Designing an antibody against an antibiotic biosynthesis monooxygenase

This site on an Actinomycetes antibiotic biosynthesis monooxygenase mixes aromatic and aliphatic side chains with acidic and basic ones. A binder must cover the oily surface while compensating any polar groups it pulls away from water. All structures and binding effects here are model predictions, and experiments might disagree.

Target sequence: MESLESSGGPQGLLLQDQRTSTIRPSQKKVVMIVNHGFNATLTAMPGMGDQLADLLLTGLSDGNPGTSEHCLVYLVCRSASHPDVVHVTEGWTSEEDHRRVFAGEAAQAIVKRFDGLLAKDPEYTDYVPVRGKAAF

Starting antibody Fv: VH: QVQLQESGPGLVKPSETLSLTCTVSGGSTSVSYWTWIRQPPGKGLEWIGYINRNGITKYNPSLKSRVTISVDTSKSQFSLKLSSVTAADTAVYYCATNRYHPYFMGYFFDVWGHGTTVTVSS VL: DIQMTQSPSSVSASVGDRVTITCRASQGISFFLAWYQQKPGKAPKLLIYAADILQSGVPSRFSGSGSGTDFTLTISSLQPEDFATYYCQQSLNSSITFGQGTKVEIK

Predicted structure:
Amino acid sequence: MESLESSGGPQGLLLQDQRTSTIRPSQKKVVMIVNHGFNATLTAMPGMGDQLADLLLTGLSDGNPGTSEHCLVYLVCRSASHPDVVHVTEGWTSEEDHRRVFAGEAAQAIVKRFDGLLAKDPEYTDYVPVRGKAAF
Amino acid sequence: QVQLQESGPGLVKPSETLSLTCTVSGGSTSVSYWTWIRQPPGKGLEWIGYINRNGITKYNPSLKSRVTISVDTSKSQFSLKLSSVTAADTAVYYCATNRYHPYFMGYFFDVWGHGTTVTVSS
Amino acid sequence: DIQMTQSPSSVSASVGDRVTITCRASQGISFFLAWYQQKPGKAPKLLIYAADILQSGVPSRFSGSGSGTDFTLTISSLQPEDFATYYCQQSLNSSITFGQGTKVEIK
């Protein structure tokens, strides 16, 4: 997924506006894109779906993996039909970047708490992104 | 339950190509990396390389010029070719899997084949 | 490549003994370390991953500890079936490397 972050229009930054592209290509900033990602399906112990979702959402708190500049997608979804199932989609600039961030203490602390919450091993599917759009 | 079994010739002549196949059974939907590891007689474990489900390979630098790993998803098989073998390539060859663990980010091997002995001898 | 060095190369021990095996990485690998047990004529068996997480089905007398560069496998009370060779393996990066092994022998 590629997120378009624009501070154009009334915003205080004149770096990017979709229609007015006045930024000079002579000083280019490398656009970070998703080159590695995965989906996880996590099944909580009966009645613990809220706690599992809350734990996964702490990944978006300051100092945690979802705030890394290399994490471009961090989406936590509840299963619409199974209250103890949580789906996570993550997108990273590379597998190496993901591994480096997850070697840190903050990521390890989150992951170790899975032992008390999961009814079974998570199911994972890795992906290579093609194209996408998101809004929340 | 994923299961792995190696097959191939047990004897290979020097300078020829060693060719092995690993057959995967028992449902491999969570397997991300298919790996070859070898163990010379009386010695430790040496990683040869892997291929992932996207076809990306990584090889041990000491063997890279001689190694090819490929996968045939229609047959649930992956293979090893090691060219220009010498007596130093005599070993038990194992296939193994790295289940994809993005949160535990390990290249660790939770399922192994039984191993097949390959002797390089004239 | 990350080199993994095990100590000792062998240990003689009796049933009931506490056995400790160490593994040192040539550079920091955080907690990305696995331990394997191998009996003669058999494939290695995963015991521990992520330095201290016990693989399903492995007896609780096995434990792992450490982070960074220094790691320890402990068998709290050695059983007859534990006489084997033990390997550590760094699991951080794709250039996978193993320690040279530690043989645990009956005294």
């Amino acid at each position: 997924m590629e997120s378009l972050e624009s501070s154009g229009g009334p915003q205080g930054l004149l770096l990017q506006d979709q229609r007015t592209s006045t930024i000079r290509p002579s000083q280019k900033k490398v656009v970070m894109i998703v080159n590695h990602g995965f989906n996880a399906t996590l099944t909580a112990m009966p009645g613990m779906g809220d706690q599992l979702a809350d734990l996964l959402l702490t990944g978006l708190s300051d100092g945690n993996p979802g705030t890394s500049e290399h994490c471009l997608v961090y989406l936590v979804c509840r299963s619409a039909s199974h209250p103890d199932v949580v789906h996570v989609t993550e997108g990273w600039t590379s597998e190496e970047d993901h591994r480096r961030v997850f070697a840190g203490e903050a990521a390890q602390a989150i992951v170790k708490r899975f032992d008390g919450l999961l009814a079974k091993d998570p199911e994972y599917t890795d992906y290579v992104p093609v194209r996408g759009k998101a809004a929340f | 339950q994923v299961q792995l079994q190696e097959s191939g010739p047990g004897l290979v002549k020097p300078s020829e190509t060693l060719s092995l196949t690993c057959t995967v059974s028992g449902g491999s939907t969570s397997v991300s990396y298919w790996t070859w590891i070898r163990q010379p007689p009386g010695k430790g474990l040496e990683w040869i390389g892997y291929i992932n489900r996207n076809g990306i390979t990584k090889y041990n630098p000491s063997l890279k010029s001689r190694v090819t790993i490929s996968v045939d998803t229609s047959k649930s098989q992956f293979s090893l070719k090691l060219s220009s073998v010498t007596a130093a390539d005599t070993a038990v060859y194992y296939c193994a899997t790295n289940r994809y663990h993005p949160y535990f980010m390990g290249y660790f091997f939770d399922v192994w084949g039984h191993g097949t002995t390959v002797t390089v001898s004239s | 490549d990350i080199q993994m060095t095990q100590s000792p190369s062998s240990v003689s021990a009796s049933v009931g003994d506490r056995v400790t095996i160490t593994c040192r990485a040539s550079q920091g690998i955080s907690f990305f370390l696995a331990w394997y047990q191998q009996k003669p004529g058999k494939a290695p068996k995963l015991l521990i991953y992520a330095a201290d997480i016990l693989q399903s089905g492995v007896p609780s007398r096995f434990s792992g500890s450490g982070s960074g560069t220094d790691f320890t496998l402990t068998i709290s009370s050695l059983q007859p079936e534990d006489f084997a060779t033990y390997y550590c393996q760094q699991s951080l990066n794709s250039s996978i490397t193993f320690g040279q092994g530690t043989k645990v022998e009956i005294k």

Antibody residues are marked HC (heavy chain) or LC (light chain) and numbered sequentially along each chain; unmarked residues belong to the target. Each step mutates the template, the best design so far.

Step 1. Problem: HC Met105 rests against Arg99 and Phe102, and HC Tyr107 hydrogen-bonds to Arg99. What follows from HC Met105 to Pro with HC Tyr107 to Arg? Solution: Predicted affinity falls, and no reliable pose emerges. Repulsion between the new arginine and Arg99 is one possible cause.

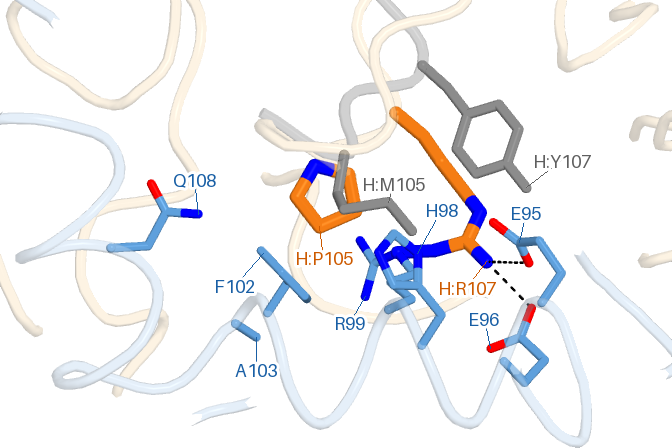
HC Met105 to Pro and HC Tyr107 to Arg near Arg99 and Phe102, with old side chains gray, new ones orange and target residues blue. Throughout, dashed lines are the polar contacts of just the one model drawn; the text counts only contacts that most of the models share.

Step 2. Problem: HC Tyr100 hydrogen-bonds to His36, HC Phe104 touches Val111, and LC Ser30 hydrogen-bonds to the Ala103 backbone. How do HC Tyr100 to Phe, HC Phe104 to Leu and LC Ser30 to His fare together? Solution: The variant comes out behind in the prediction, its placement uncertain. Removing two hydrogen-bonding hydroxyls may contribute.

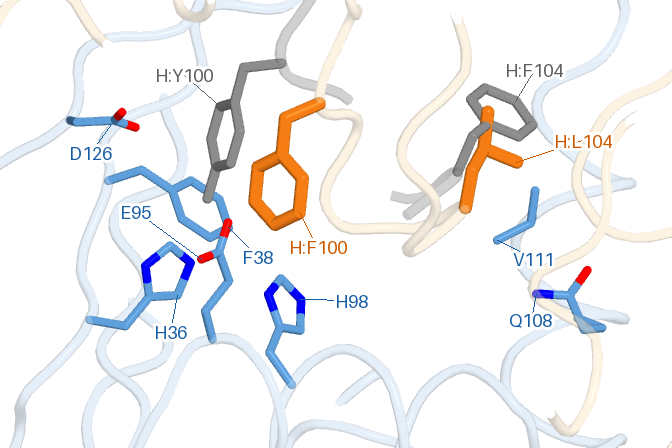
HC Tyr100 to Phe and HC Phe104 to Leu, with His36, Phe38 and Val111.

Step 3. Problem: HC Tyr103 sits in a pocket including Phe38, Leu42 and Phe114 and hydrogen-bonds to Glu90; HC Phe104 meets Val111. What do HC Tyr103 to Val and HC Phe104 to Trp do? Solution: Predicted affinity decreases. The pose is unresolved, but valine probably underfills the pocket and cannot bond to Glu90.

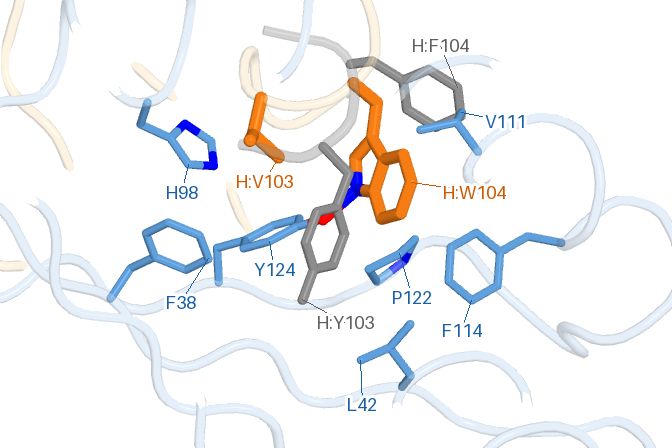
HC Tyr103 to Val and HC Phe104 to Trp among Phe38, Leu42, Val111 and Phe114.

Step 4. Problem: HC Arg53, in CDR-H2, forms a salt bridge with Asp126. What about HC Arg53 to Tyr? Solution: This design is less likely to bind, by the model, and has no dependable pose. Losing the charge pair is the likely cost.

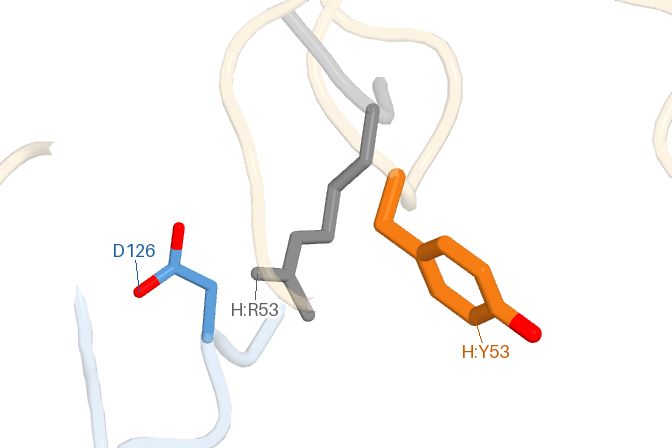
HC Arg53 to Tyr beside Asp126.

Step 5. Problem: HC Tyr100 and HC Pro102 lie against Phe38 and Tyr124, and LC Phe31 against Ala103 and Gln108. What happens with HC Tyr100 to Phe, HC Pro102 to Glu and LC Phe31 to Asp? Solution: Predicted affinity falls sharply. No trustworthy structure shows why, though burying two carboxylates against uncharged surfaces could be expensive.

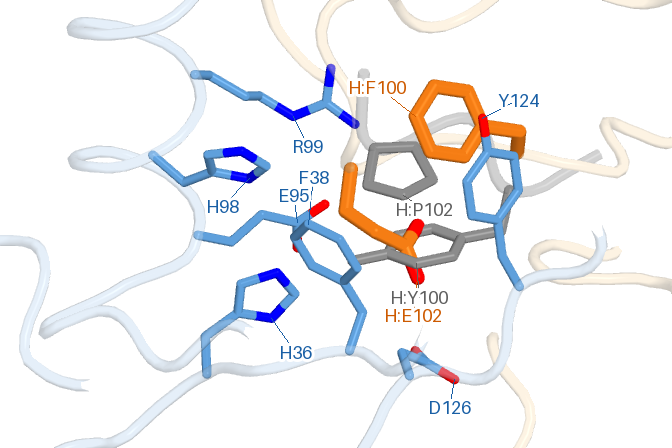
HC Pro102 to Glu and HC Tyr100 to Phe, overlaid on the template's pose near Phe38 and Tyr124.

Step 6. Problem: HC Tyr100, in CDR-H3, contacts His36, Phe38, Tyr124 and Asp126. How does HC Tyr100 to Ser compare? Solution: It comes out far behind in the prediction, without a settled pose. Serine keeps a hydroxyl, so the ring's bulk and reach probably matter.

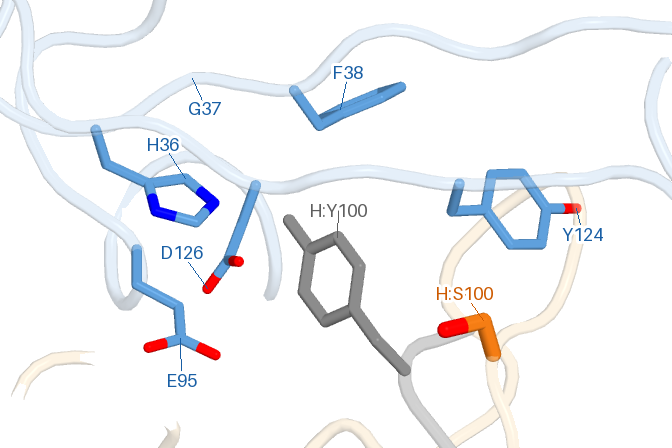
HC Tyr100 to Ser, overlaid on the template's pose near His36, Phe38 and Asp126.

Step 7. Problem: LC Ile53, in CDR-L2, has no lasting target contact. What does LC Ile53 to Arg do? Solution: Predicted affinity rises greatly, and this becomes the template. The arginine forms a salt bridge with Asp115, the likely source of the gain. HC Phe104 also picks up Phe114, while HC Tyr103 leaves Val111.

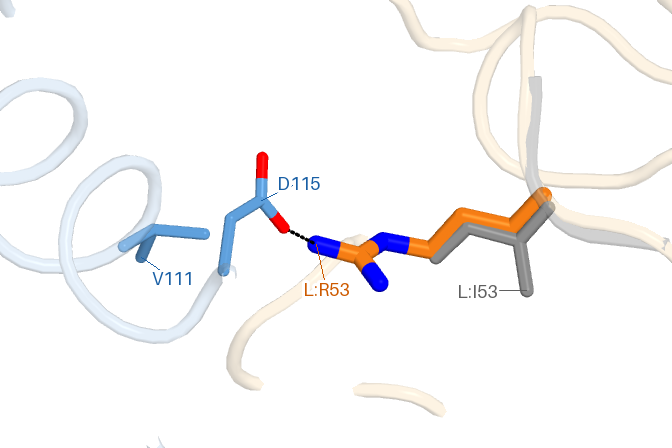
LC Ile53 to Arg near Val111 and Asp115, with the earlier binder overlaid on the variant's pose.

Step 8. Problem: HC Tyr103 occupies its pocket, and LC Leu92 grazes Arg99. What comes of HC Tyr103 to Thr with LC Leu92 to Phe? Solution: The pair is far inferior by the score and cannot be placed reliably. As with valine, a short side chain probably leaves the pocket unfilled.

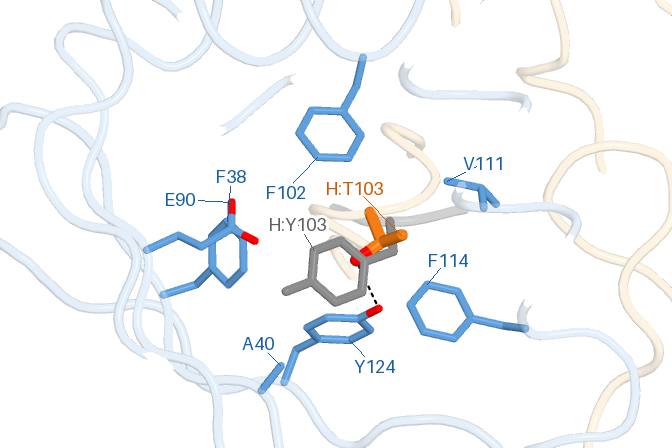
HC Tyr103 to Thr among Phe38, Glu90, Phe102 and Phe114.

Step 9. Problem: HC Phe104 touches Val111, Phe114 and Pro122; HC Met105 touches Arg99, Phe102 and Ala103; LC Leu92 grazes Arg99. How do HC Phe104 to Ile, HC Met105 to Pro and LC Leu92 to Tyr fare? Solution: Predicted affinity increases, and all three enter the template. The isoleucine only brushes Val111, the proline retains Arg99 and Phe102, and the tyrosine has no stable contact. New hydrogen bonds join HC His101 to Tyr124 and the HC Tyr103 backbone to Gln108. The loop may sit better, though no single mutation can be credited.

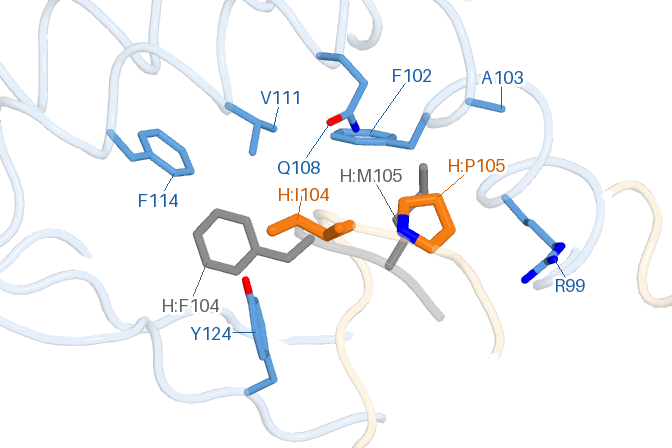
HC Phe104 to Ile and HC Met105 to Pro, with Arg99, Phe102 and Val111.

Step 10. Problem: HC Pro105 meets Arg99 and Phe102, while LC Phe31 covers Ala103 and Gln108. What follows HC Pro105 to Phe with LC Phe31 to Gly? Solution: Predicted affinity decreases steeply. The new ring merely skims Phe102 and Gln108, glycine holds no contact, and both hydrogen bonds from step 9 vanish. Lost packing and altered loop shape may both contribute.

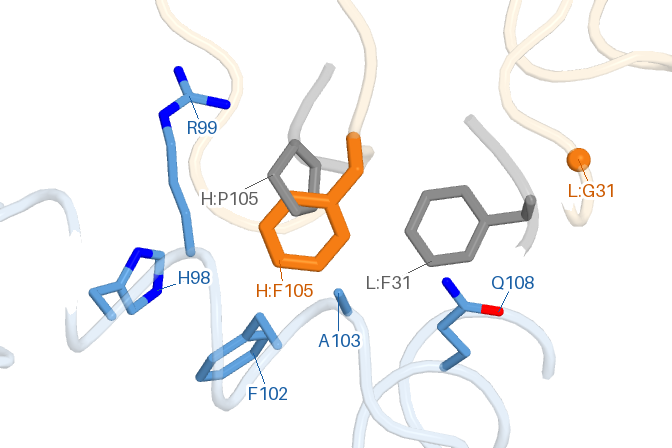
HC Pro105 to Phe and LC Phe31 to Gly near Phe102, Ala103 and Gln108.

Step 11. Problem: HC Pro102 nestles against Phe38 and Tyr124, and LC Arg53 pairs with Asp115. What about HC Pro102 to Ile with LC Arg53 to Tyr? Solution: By the model, binding is far less likely, and the pose is uncertain. Losing the salt bridge plausibly hurts; the isoleucine's share is unknown.

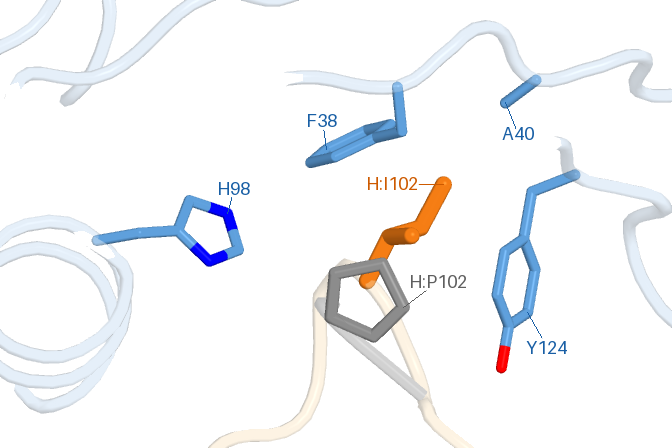
HC Pro102 to Ile beside Phe38 and Tyr124.

Step 12. Problem: HC Tyr100 still bonds to His36 and touches Phe38, Tyr124 and Asp126. How does HC Tyr100 to Val fare? Solution: It is inferior by the score. Valine keeps only Tyr124, which HC His101 and HC Tyr103 both release. New contacts, including a salt bridge from HC Arg99 to Asp121, apparently cannot replace the ring.

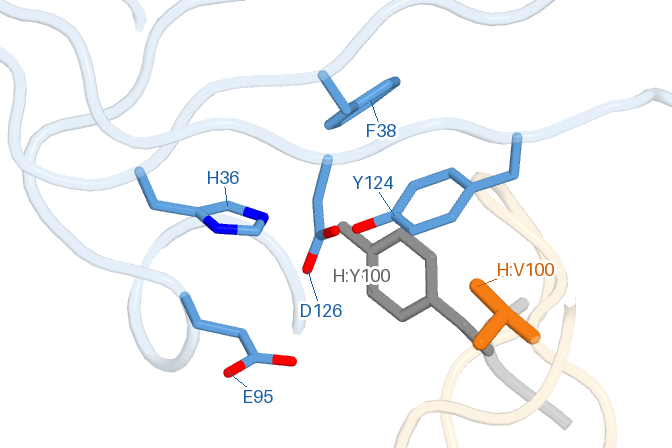
HC Tyr100 to Val with His36, Phe38, Tyr124 and Asp126.

Step 13. Problem: HC Gly106 lightly touches Arg99. What does HC Gly106 to His do? Solution: Predicted affinity is about unchanged, and the template stays. Histidine also just grazes Arg99. A new hydrogen bond from the HC Pro105 backbone to Arg99 may offset the one lost between HC His101 and Tyr124.

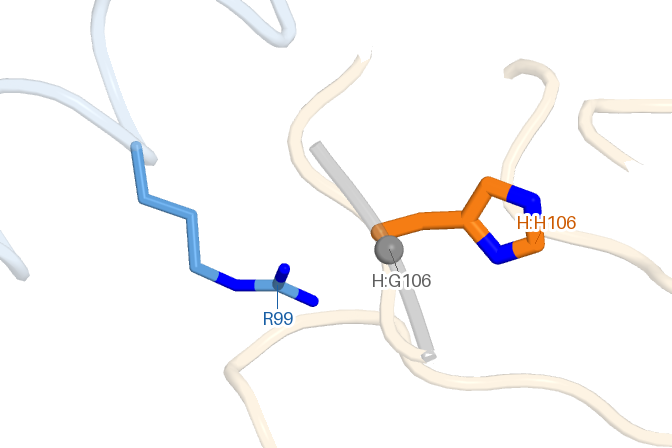
HC Gly106 to His beside Arg99.

Step 14. Problem: HC Asn54 has no consistent target contact, and HC Tyr107 leans on Arg99. What results from HC Asn54 to Arg with HC Tyr107 to Glu? Solution: The pair comes out far ahead in the prediction and joins the template. HC Arg54 pairs with Asp126 and hydrogen-bonds to the Tyr127 backbone, while HC Glu107 pairs with Arg99. HC Arg53 adds a bridge to Glu95, and HC Tyr100 shifts its hydrogen bond from His36 to Asp126. Matched charges probably explain the gain, though neither mutation is tested alone.

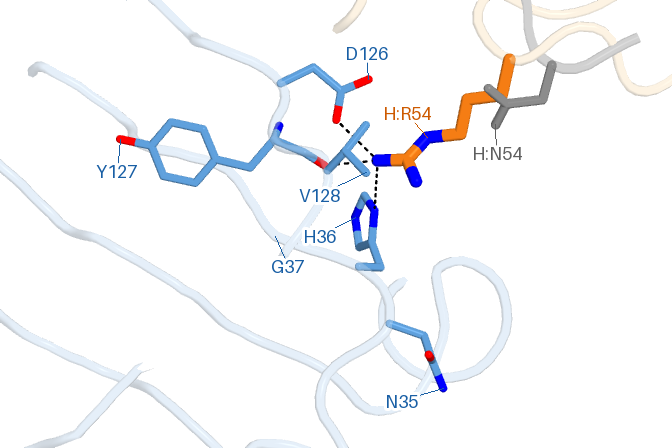
HC Asn54 to Arg near His36, Asp126 and Tyr127.

Step 15. Problem: HC Arg53 pairs with Glu95 and Asp126, and HC Arg54 with Asp126. How do HC Arg53 to Ser and HC Arg54 to Tyr compare? Solution: Predicted affinity falls. Serine loses touch with the target, while tyrosine hydrogen-bonds to His36 and rests against Glu95. These neutral contacts seem a poor exchange for salt bridges.

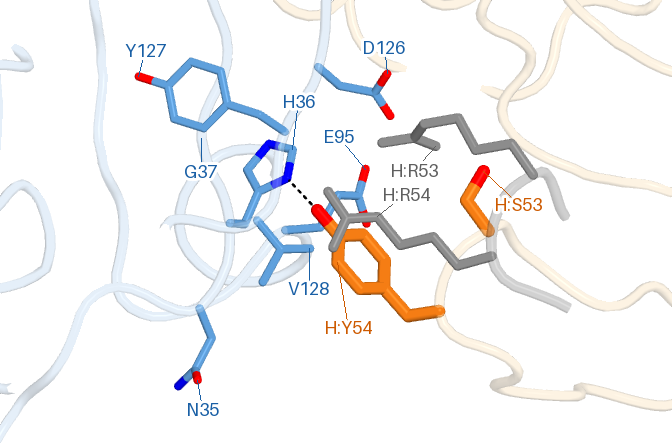
HC Arg53 to Ser and HC Arg54 to Tyr, with His36, Glu95 and Asp126.

Step 16. Problem: HC Pro102 contacts Phe38 and Tyr124, LC Phe32 contacts Arg99 and Ala103, and the LC Ser91 backbone bonds to Arg99. What follows HC Pro102 to Lys, LC Phe32 to Leu and LC Ser91 to Ala? Solution: The variant comes out behind in the prediction. Lysine gains hydrogen bonds and a bridge to Glu95, but HC Arg53 loses its own bridge there. Leucine makes only glancing contact, and alanine keeps the backbone bond. Competition for Glu95 and thinner packing may outweigh the gains, but the contacts do not settle it.

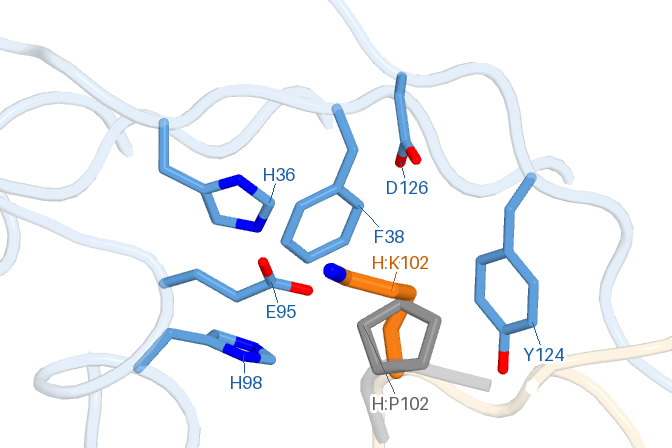
HC Pro102 to Lys among His36, Phe38, Glu95 and Tyr124.

The best design is the template from step 14, far superior to the start by the score. It carries HC Asn54 to Arg, HC Phe104 to Ile, HC Met105 to Pro, HC Tyr107 to Glu, LC Ile53 to Arg and LC Leu92 to Tyr.

Final sequence: VH: QVQLQESGPGLVKPSETLSLTCTVSGGSTSVSYWTWIRQPPGKGLEWIGYINRRGITKYNPSLKSRVTISVDTSKSQFSLKLSSVTAADTAVYYCATNRYHPYIPGEFFDVWGHGTTVTVSS VL: DIQMTQSPSSVSASVGDRVTITCRASQGISFFLAWYQQKPGKAPKLLIYAADRLQSGVPSRFSGSGSGTDFTLTISSLQPEDFATYYCQQSYNSSITFGQGTKVEIK

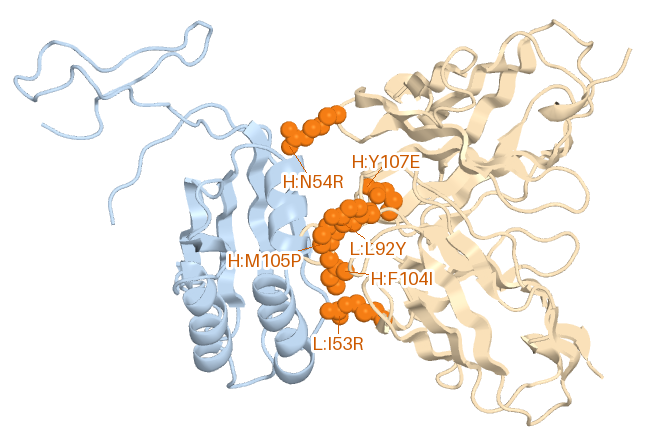
The final complex, with the target pale blue, the binder pale orange and side chains changed from the start as orange spheres.

The predictions favor an aromatic CDR-H3 core: HC Tyr103 filling the hydrophobic pocket and bonding to Glu90, and HC Tyr100 lying against Phe38 and Tyr124. HC Pro102, HC Ile104, HC Pro105, LC Phe31 and LC Phe32 supply nonpolar packing, though the evidence for each comes from combined mutations. Around this core, the predictions favor complementary charges: arginines at HC 53 and HC 54 for the Glu95 and Asp126 patch, arginine at LC 53 for Asp115, and glutamate at HC 107 for Arg99. They disfavor shrinking either core tyrosine or replacing those arginines with neutral residues, and, less certainly, stripping the light-chain rings or facing Arg99 with another positive charge.